Nanobody binder to a YbbR-like domain-containing protein from Hydrogenothermaceae

The target is a YbbR-like domain-containing protein from Hydrogenothermaceae, possibly one domain of it: MEKIRKPLLNNWYLKIFALFVAFLLWLNLNYFERAKFELVIPVEVINLPENYKVERIYPNKVNVSVEGNIKNLSRLKLSKIKAFCDASNVKIGENELPVIVQSKEKSLTIKKVEPSYIKVYIKH
The binder is a nanobody, and both chains are numbered sequentially from their first residue; its starting sequence was: QVQLVESGGGSVQAGGSLRLSCAASGNTSSIKTFGWFRQAPGKEREGVAALFIDNDVAYYADSVKGRFTVSLDNAKNTVYLQMNSLKPEDTALYYCAANDDNNFYIPPTPKNMKYWGQGTQVTVSA

Computed backbone of the complex, before any changes:
């Protein structure tokens, strides 16, 4: 039968150590500054109707600001960030479409997309 | 087993442009990331740009954003750094670097890069 009644002085120094560890963890979580990364990402055209072809996209890349509480971005996390425009309702000729950026990486937030609209030229 | 050779360095007046090239040879199909670094006299080597090949995503340091553009010619296994609106502060020895693994690359640091070129000098006069 094990007895876990520790002397008051032993418990006291362990309690201080636990508070110190908790403080260091709290500092790490709160001091871990939210990092901001600016990336240049190509824009994909999705939902293009059959018989239509994309002649040109201008610009074909956009600047995306992402933010997260990580110090750096891995290649795998970068692959989860996509930029696209929905061409389901385009007409022949010039179309101005909004750019949508999605991240499947939960630790990152999309903050800004520039330009927010692009020109997609459609032909048959 | 990747070899990198830089070229295109030189002297230019402020406001001018230069295009650096980095030709890759050897096991180039294994390359996942290219990076451009620079080292000014008396300073540490710093990353200026990176290109992630799989998704064609680029990163630029704040000091060069809007002025430098990185691109890749897959047919020639050559990465380029187009440097526009050059400033005297851009004077440095420029290095091409590459990595073939999934380690972190943003912001690029010298420790994270596996293969290095010999460097090419860029000098920008006032």
């Amino acid at each position: 039968m094990e007895k876990i009644r520790k002397p008051l002085l032993n418990n006291w120094y362990l309690k201080i150590f636990a508070l110190f560890v908790a403080f260091l963890l709290w500092l790490n979580l709160n001091y871990f500054e939210r990092a901001k990364f600016e990336l240049v990402i190509p824009v994909e055209v999705i939902n293009l109707p059959e018989n239509y072809k994309v002649e040109r996209i201008y610009p074909n890349k956009v600047n995306v600001s992402v933010e997260g509480n990580i110090k750096n971005l891995s290649r795998l996390k970068l692959s989860k960030i996509k930029a696209f425009c929905d061409a389901s309702n385009v007409k022949i000729g010039e179309n101005e479409l909004p750019v949508i950026v999605q991240s499947k990486e939960k630790s990152l937030t999309i903050k800004k997309v520039e330009p927010s609209y692009i020109k997609v030229y459609i032909k048959h | 087993q990747v070899q990198l050779v830089e070229s295109g360095g030189g002297s230019v007046q402020a406001g001018g442009s230069l295009r650096l090239s980095c030709a890759a040879s050897g096991n180039t199909s294994s390359i996942k990331t290219f990076g451009w670094f620079r080292q000014a006299p008396g300073k540490e080597r710093e990353g200026v740009a990176a290109l992630f090949i799989d998704n064609d995503v680029a990163y630029y340091a704040d000091s060069v954003k809007g002025r430098f553009t990185v691109s890749l010619d897959n047919a020639k296994n050559t990465v380029y750094l187009q440097m526009n609106s050059l400033k005297p502060e851009d004077t440095a020895l420029y290095y091409c670097a590459a990595n073939d693994d999934n380690n972190f690359y943003i912001p690029p640091t010298p420790k994270n890069m596996k293969y290095w070129g010999q460097g090419t000098q860029v000098t920008v006069s006032a």
The structures and binding effects described here were all computed by models, and none of them is a laboratory measurement.

Step 1 was the mutation F to E at position 104, in CDR3 of the binder. The binder bearing E104 was predicted to outperform the parent sequence, here the starting one, by a wide margin. F104 had made only marginal contact with the target's L73 and S74. In the new model the side chain of E104 hydrogen-bonded to the backbone of the target's L78 and also lay against that residue. The whole binder shifted as well. N55 now met L78, A58 met V40 and Y59 met F37, while D54 lost its salt bridge with the target's R75, N102 lost its hydrogen bond to R75, and I106 lost a backbone pairing with L73. A likely reason is that a polar, charged side chain found a hydrogen-bonding partner where the aromatic ring had found little to hold, though the shift means that other contacts may share the credit. E104 was carried forward into the parent sequence.

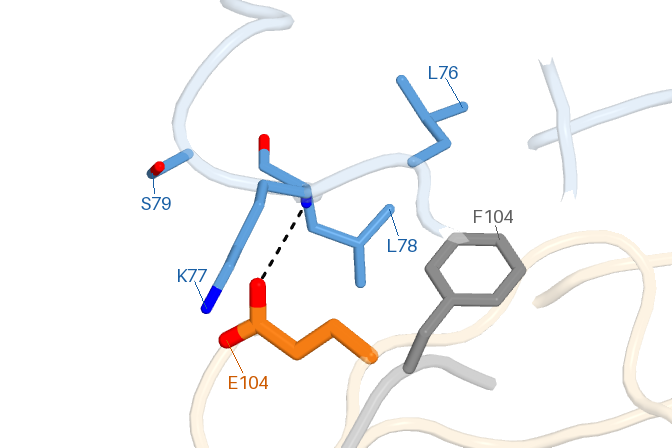
Close-up of F104E, with the old side chain in gray, the new one in orange and target residues L76, K77, L78 and S79 in blue. The close-ups each come from a single predicted structure, whose polar contacts are dashed; the discussion ignores those that don't recur across predictions.

Step 2 was A to T at position 58, in CDR2. The T58 variant was predicted to be no different from the parent sequence in binding. A58 paired backbone to backbone with the target's V40 and rested against it, and T58 did both as well. Since the pairing runs through the backbone, it probably depends little on a modest change of side chain. The parent sequence kept A58.

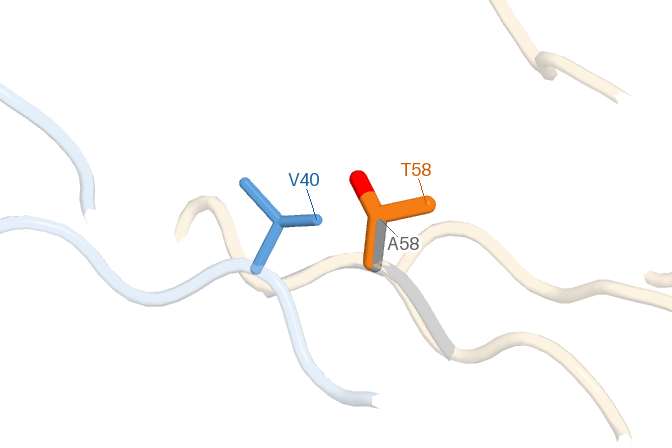
Close-up of A58T, with target residue V40 in blue.

Step 3 was N to L at position 55, also in CDR2. Basically, this mutation pushed predicted binding nowhere. N55 touched the target's L78, and L55 touched the same residue and no other. Leucine is the greasier partner for another leucine, but the model showed no added contact, which may be why nothing was gained. N55 stayed in the parent sequence.

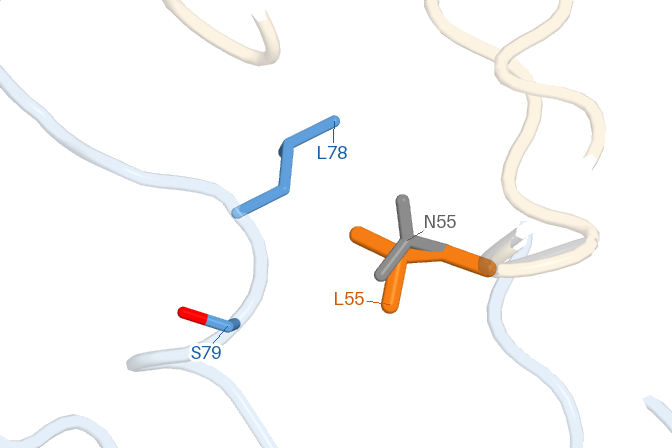
Close-up of N55L, with target residues L78 and S79 in blue.

Step 4 was P to F at position 107, in CDR3. The thing to know about F107 is that, by prediction, it left the interaction with the target about as strong as before. P107 had rested on L73 alone. F107 reached F37, L73 and L76 of the target and added a backbone hydrogen bond with L76, but the neighboring I106 lost its contact with F37. The larger aromatic surface and the loss next door may roughly have cancelled out. P107 was kept.

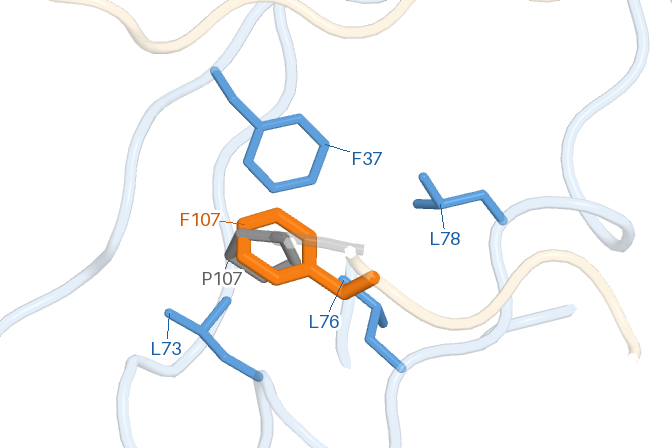
Close-up of P107F, with the old binder laid onto the new pose and target residues F37, L73, L76 and L78 in blue.

Step 5 was Y to N at position 105, in CDR3. Applied to the parent sequence, it was predicted to be binding-neutral. Y105 had lain against the target's R75. N105 gave up that contact, and its side chain instead hydrogen-bonded to the backbone of S74, touched S74 and formed a hydrogen bond to K77. A small polar side chain seems to have traded aromatic contact for hydrogen bonds at no clear profit. Y105 remained in the parent sequence.

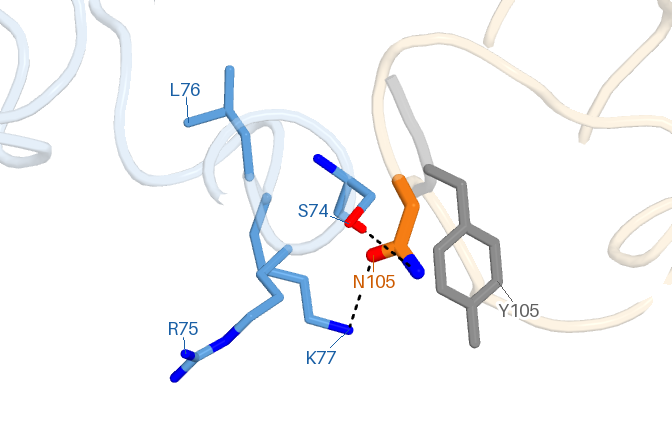
Close-up of Y105N, with target residues S74, R75, L76 and K77 in blue.

Step 6 combined three mutations: D to E at position 56 and Y to L at position 59, both in CDR2, and E to I at position 104 in CDR3. The binder bearing all three was predicted to underperform the parent sequence by a large margin. D56 had held a salt bridge with the target's K61, whereas E56 made only slight contact with V40, P42 and K61. Y59 had covered F37 and L39, and L59 kept only L39. I104 lost the side-chain hydrogen bond to the backbone of L78, though it touched L76 and L78 and paired with L76 through the backbone. A58 also lost its contact with V40. The loss of polar and aromatic contacts fits the drop, but the step cannot say which mutation did the harm. None was kept.

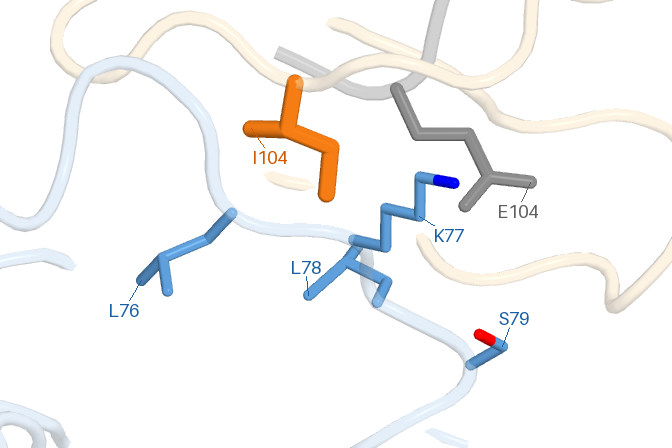
Close-up of E104I, with target residues L76, K77, L78 and S79 in blue.

Step 7 combined N to R at position 55 and A to F at position 58, in CDR2, with I to M at position 106, in CDR3. This triple variant was predicted to be no different from the parent sequence in binding. R55 still met L78 and added the target's S79. F58 kept both the backbone pairing and the contact with V40. M106 covered the same four target residues as I106 had, F37, L39, L76 and L78, and gained a backbone hydrogen bond with L76. Isoleucine and methionine are both hydrophobic, which probably explains why that patch stayed covered. The parent sequence was unchanged.

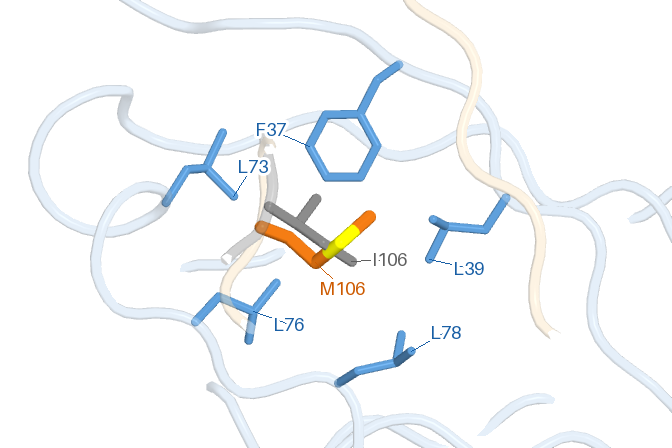
Close-up of I106M, with target residues F37, L39, L73, L76 and L78 in blue.

Step 8 was I to L at position 106, in CDR3. Basically, it moved predicted binding neither up nor down. L106 sat on F37, L39, L76 and L78 of the target, exactly as I106 had. The two side chains are equally greasy and nearly the same size, so an even result is unsurprising. I106 was retained.

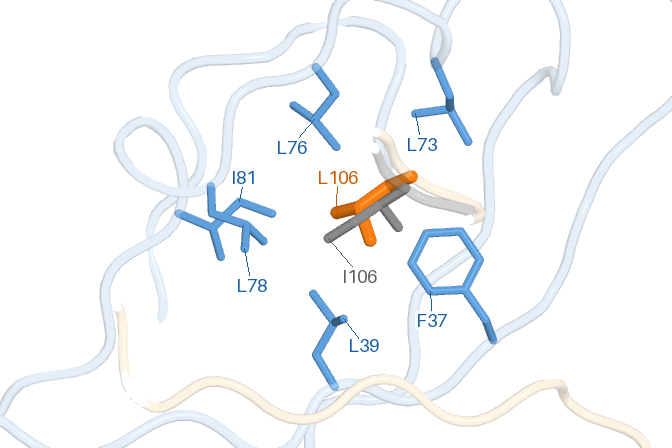
Close-up of I106L, with target residues F37, L39, L73, L76, L78 and I81 in blue.

Step 9 combined A to P at position 58, in CDR2, with I to R at position 106 and P to I at position 107, both in CDR3. The thing to know about this trio is that it was predicted to weaken the interaction with the target severely. In the parent sequence, A58 paired with V40, I106 covered F37, L39, L76 and L78, and P107 touched L73. The model could not place the variant reliably, so there are no new contacts to compare. Putting a charged arginine on a greasy patch is one plausible cause, but three mutations arrived together and the blame cannot be divided here. All three were dropped.

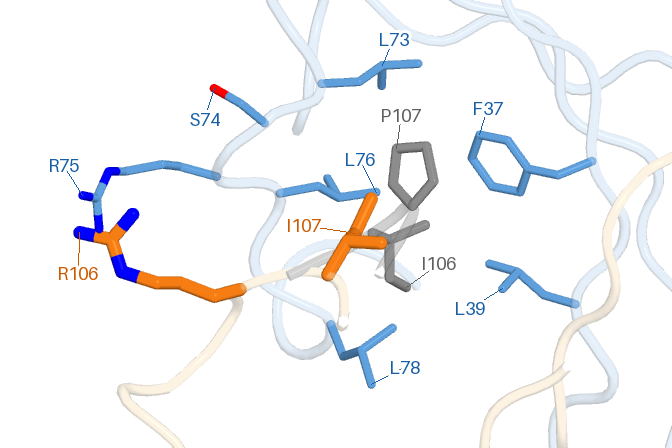
Close-up of I106R and P107I, with the variant laid onto the earlier design's pose and target residues F37, L39, L73, S74, R75, L76 and L78 in blue.

Step 10 was Y to D at position 105, in CDR3. Applied to the parent sequence, it was predicted to be binding-neutral. Y105 had lain against R75, while D105 formed a salt bridge with the target's K77. The new pairing of opposite charges may have about repaid the lost aromatic contact, much as the hydrogen bonds of N105 seemed to. Y105 stayed.

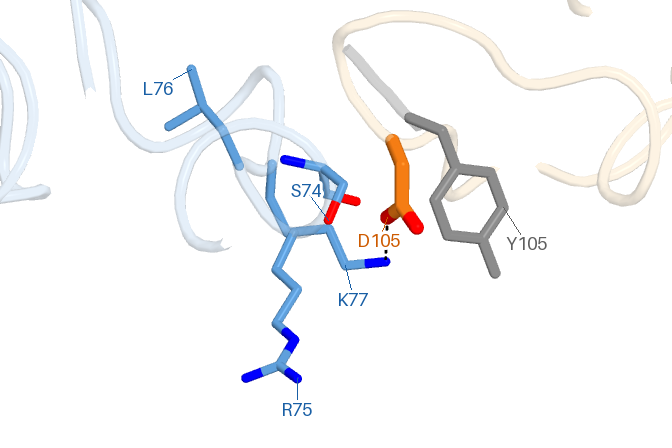
Close-up of Y105D, with target residues S74, R75, L76 and K77 in blue.

Step 11 was D to N at position 56, in CDR2. The binder bearing N56 was predicted to perform like the parent sequence. D56 held a salt bridge with the target's K61, and N56, which has a similar size but no charge, replaced it with a hydrogen bond to the same lysine. This suggests that a polar partner for K61 is enough at this position and that the negative charge is not essential. D56 was kept.

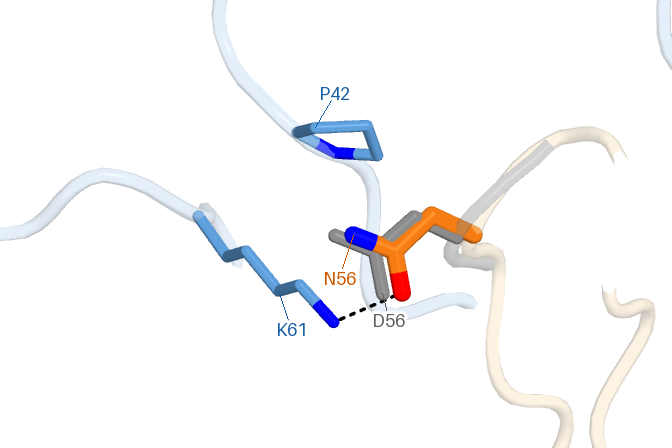
Close-up of D56N, with target residues P42 and K61 in blue.

Step 12 was A to V at position 58, in CDR2. The V58 variant was predicted to be neither a stronger nor a weaker binder than the parent sequence. It kept the backbone pairing with the target's V40 and the contact with its side, just as A58 had. The extra bulk apparently neither helped nor got in the way. A58 stayed in place.

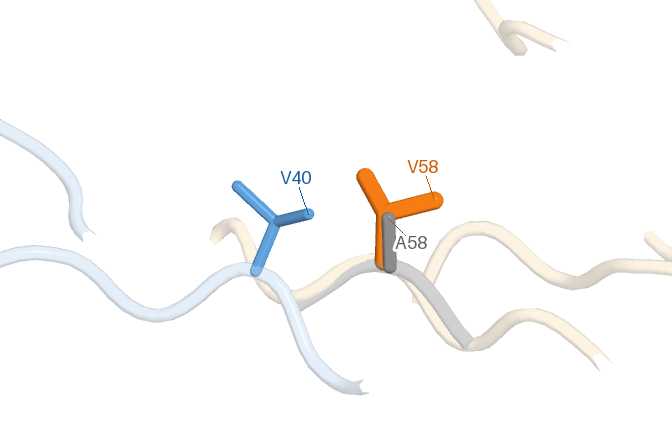
Close-up of A58V, with target residue V40 in blue.

Step 13 was A to Q at position 58. Basically, this mutation too left predicted binding where it was. Q58 is longer and polar, yet it retained both the backbone pairing and the contact with V40. Its side chain gained no new partner in the model, which fits the flat result. The parent sequence was unchanged.

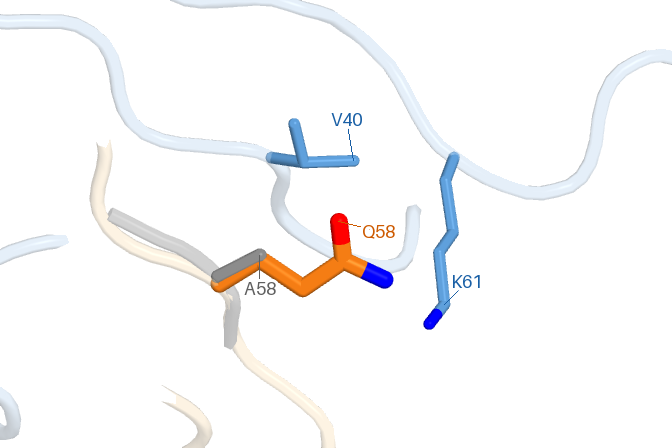
Close-up of A58Q, with target residues V40 and K61 in blue.

Step 14 was A to P at position 58. The thing to know about P58 is that it was predicted to weaken the interaction with the target greatly. The model found no dependable placement for it, whereas A58 had paired with V40 through the backbone. Proline stiffens the chain and lacks the backbone N–H of other residues, so it probably cannot support that pairing. On its own, this mutation was enough to produce a large drop like the one in step 9, though that does not clear R106 or I107. A58 was kept.

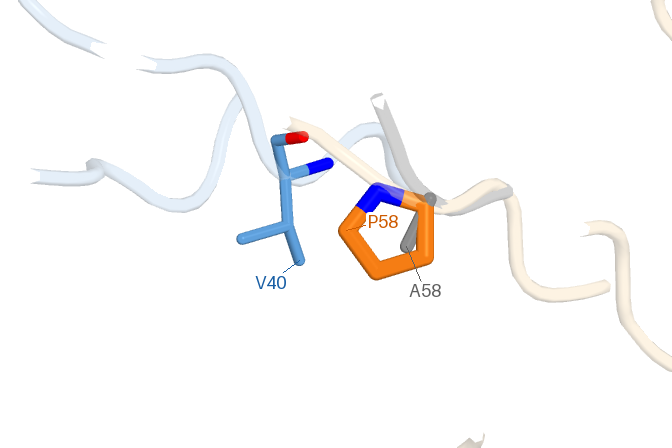
Close-up of A58P, with the variant laid onto the earlier design's pose and target residue V40 in blue.

Step 15 combined F to G at position 52 and Y to F at position 59, in CDR2, with E to V at position 104, in CDR3. Applied to the parent sequence, the trio was predicted to disfavor binding strongly. F52 had lain on the target's L78, which G52 hardly reached. F59 still covered F37 and L39. V104 lost the hydrogen bond to the backbone of L78 and made only weak contact with L76, K77 and L78. Elsewhere, the side chain of N55 now hydrogen-bonded to the backbone of L78 but no longer lay against it, N103 met K77 and P107 met F37, while A58 lost V40 and D62 lost K36. The missing aromatic ring at 52 and the missing acid at 104 are both reasonable suspects, but they were not tested apart. None of the three was kept.

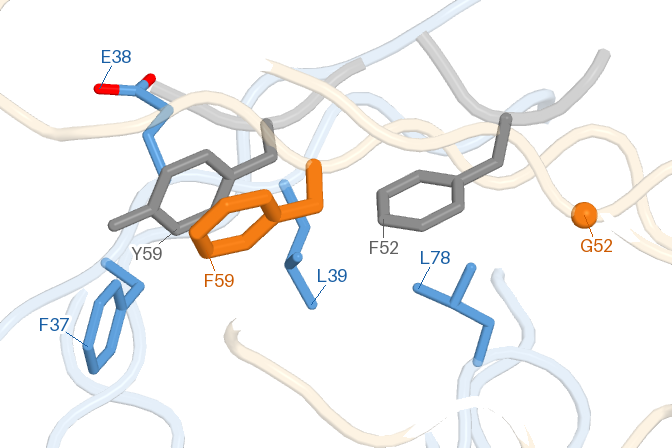
Close-up of Y59F and F52G, with target residues F37, E38, L39 and L78 in blue.

Step 16 was V to E at position 57, in CDR2. The binder bearing E57 was predicted to underperform the parent sequence badly. V57 had rested on two greasy target residues, I41 and L78, and the model could not settle E57 into any trustworthy position. A negative charge is a poor match for such neighbors, which is the likely reason for the loss. V57 remained.

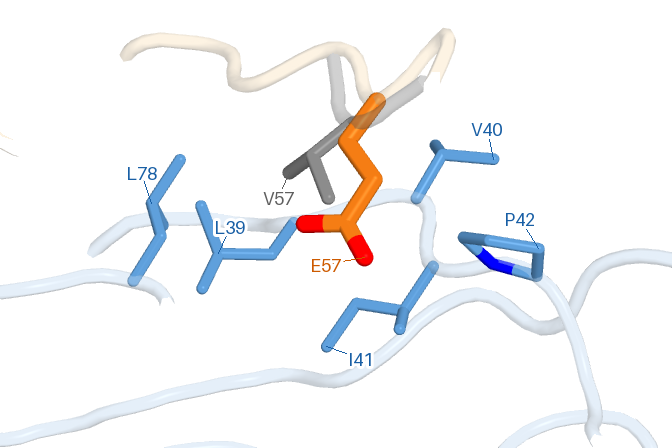
Close-up of V57E, with the variant laid onto the earlier design's pose and target residues L39, V40, I41, P42 and L78 in blue.

Step 17 was P to E at position 107, in CDR3. The E107 variant was predicted to be no different from the parent sequence in binding. Like P107, it lay against the target's L73, and I106 picked up an added contact with K77. The charge found no partner of its own in the model, and the contacts give no further explanation. P107 stayed.

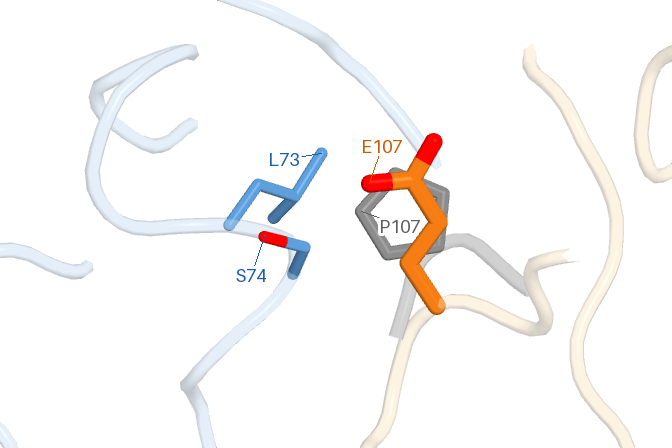
Close-up of P107E, with target residues L73 and S74 in blue.

Step 18 combined A to T at position 58, in CDR2, with N to D at position 103 and P to F at position 107, both in CDR3. Basically, the three together pushed predicted binding upward, a plain gain though not described as a large one. T58 kept the backbone pairing and contact with V40. D103 only grazed K77, where N103 had no steady partner. F107 again covered F37, L73 and L76 and paired with L76 through the backbone. The side chain of N112 gained a hydrogen bond to the backbone of S74, while N55 and V57 lost L78 and I106 lost F37. T58 and F107 had each been neutral alone, and D103 was never tried alone, so the gain may come from D103 or from the combination. The contacts do not settle it. All three mutations were carried forward.

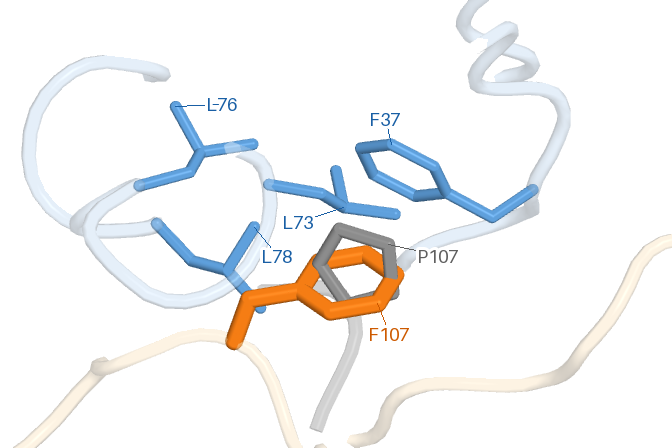
Close-up of P107F, with the old binder laid onto the new pose and target residues F37, L73, L76 and L78 in blue.

That variant was the best of the series, predicted to be far better than the start, from which it differs by A58T, N103D, F104E and P107F: QVQLVESGGGSVQAGGSLRLSCAASGNTSSIKTFGWFRQAPGKEREGVAALFIDNDVTYYADSVKGRFTVSLDNAKNTVYLQMNSLKPEDTALYYCAANDDNDEYIFPTPKNMKYWGQGTQVTVSA

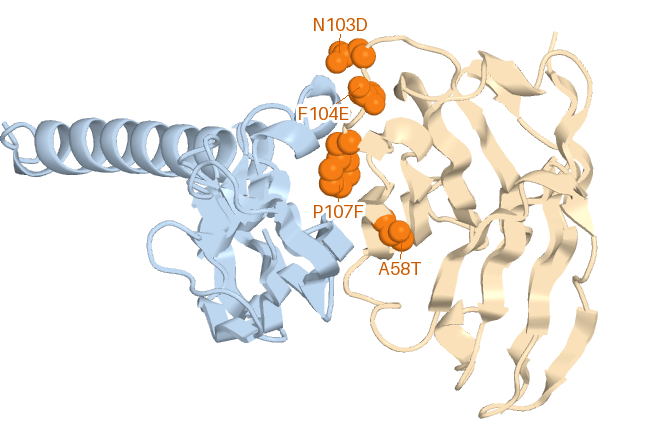
The whole final complex, with the target in pale blue, the binder in pale orange and the side chains that differ from the start as orange spheres.

The predictions favor a binder that pairs with the target's strand around E38 to K61 through CDR2 and covers the greasy patch of F37, L39, L73, L76 and L78 with CDR2 and CDR3. Position 58 needs a free backbone facing V40. Alanine, threonine, valine and glutamine did equally well there singly, and phenylalanine was tolerated in a group, but proline is to be avoided. Position 57 needs a greasy side chain near I41, and glutamate there was very costly. Position 56 wants a short polar side chain for K61, either aspartate or asparagine. F52 and Y59 supply aromatic cover over L78, F37 and L39, and their replacements were seen only in losing groups, so their importance is likely but unproven.

In CDR3, glutamate at 104 was strongly favored over phenylalanine. Isoleucine and valine there appeared only in losing groups, and the hydrogen bond of E104 is not among the main contacts of the final model, so how the acid helps remains open. Position 106 accepts isoleucine or leucine, and methionine in a group, while arginine is best avoided, with the caution that it was tried only alongside P58. Position 105 is forgiving, as tyrosine, asparagine and aspartate came out even. Position 107 tolerates proline, glutamate or phenylalanine, and the phenylalanine belongs to the best combination. Contacts with R75 look dispensable, since two were lost in the step that brought the large gain.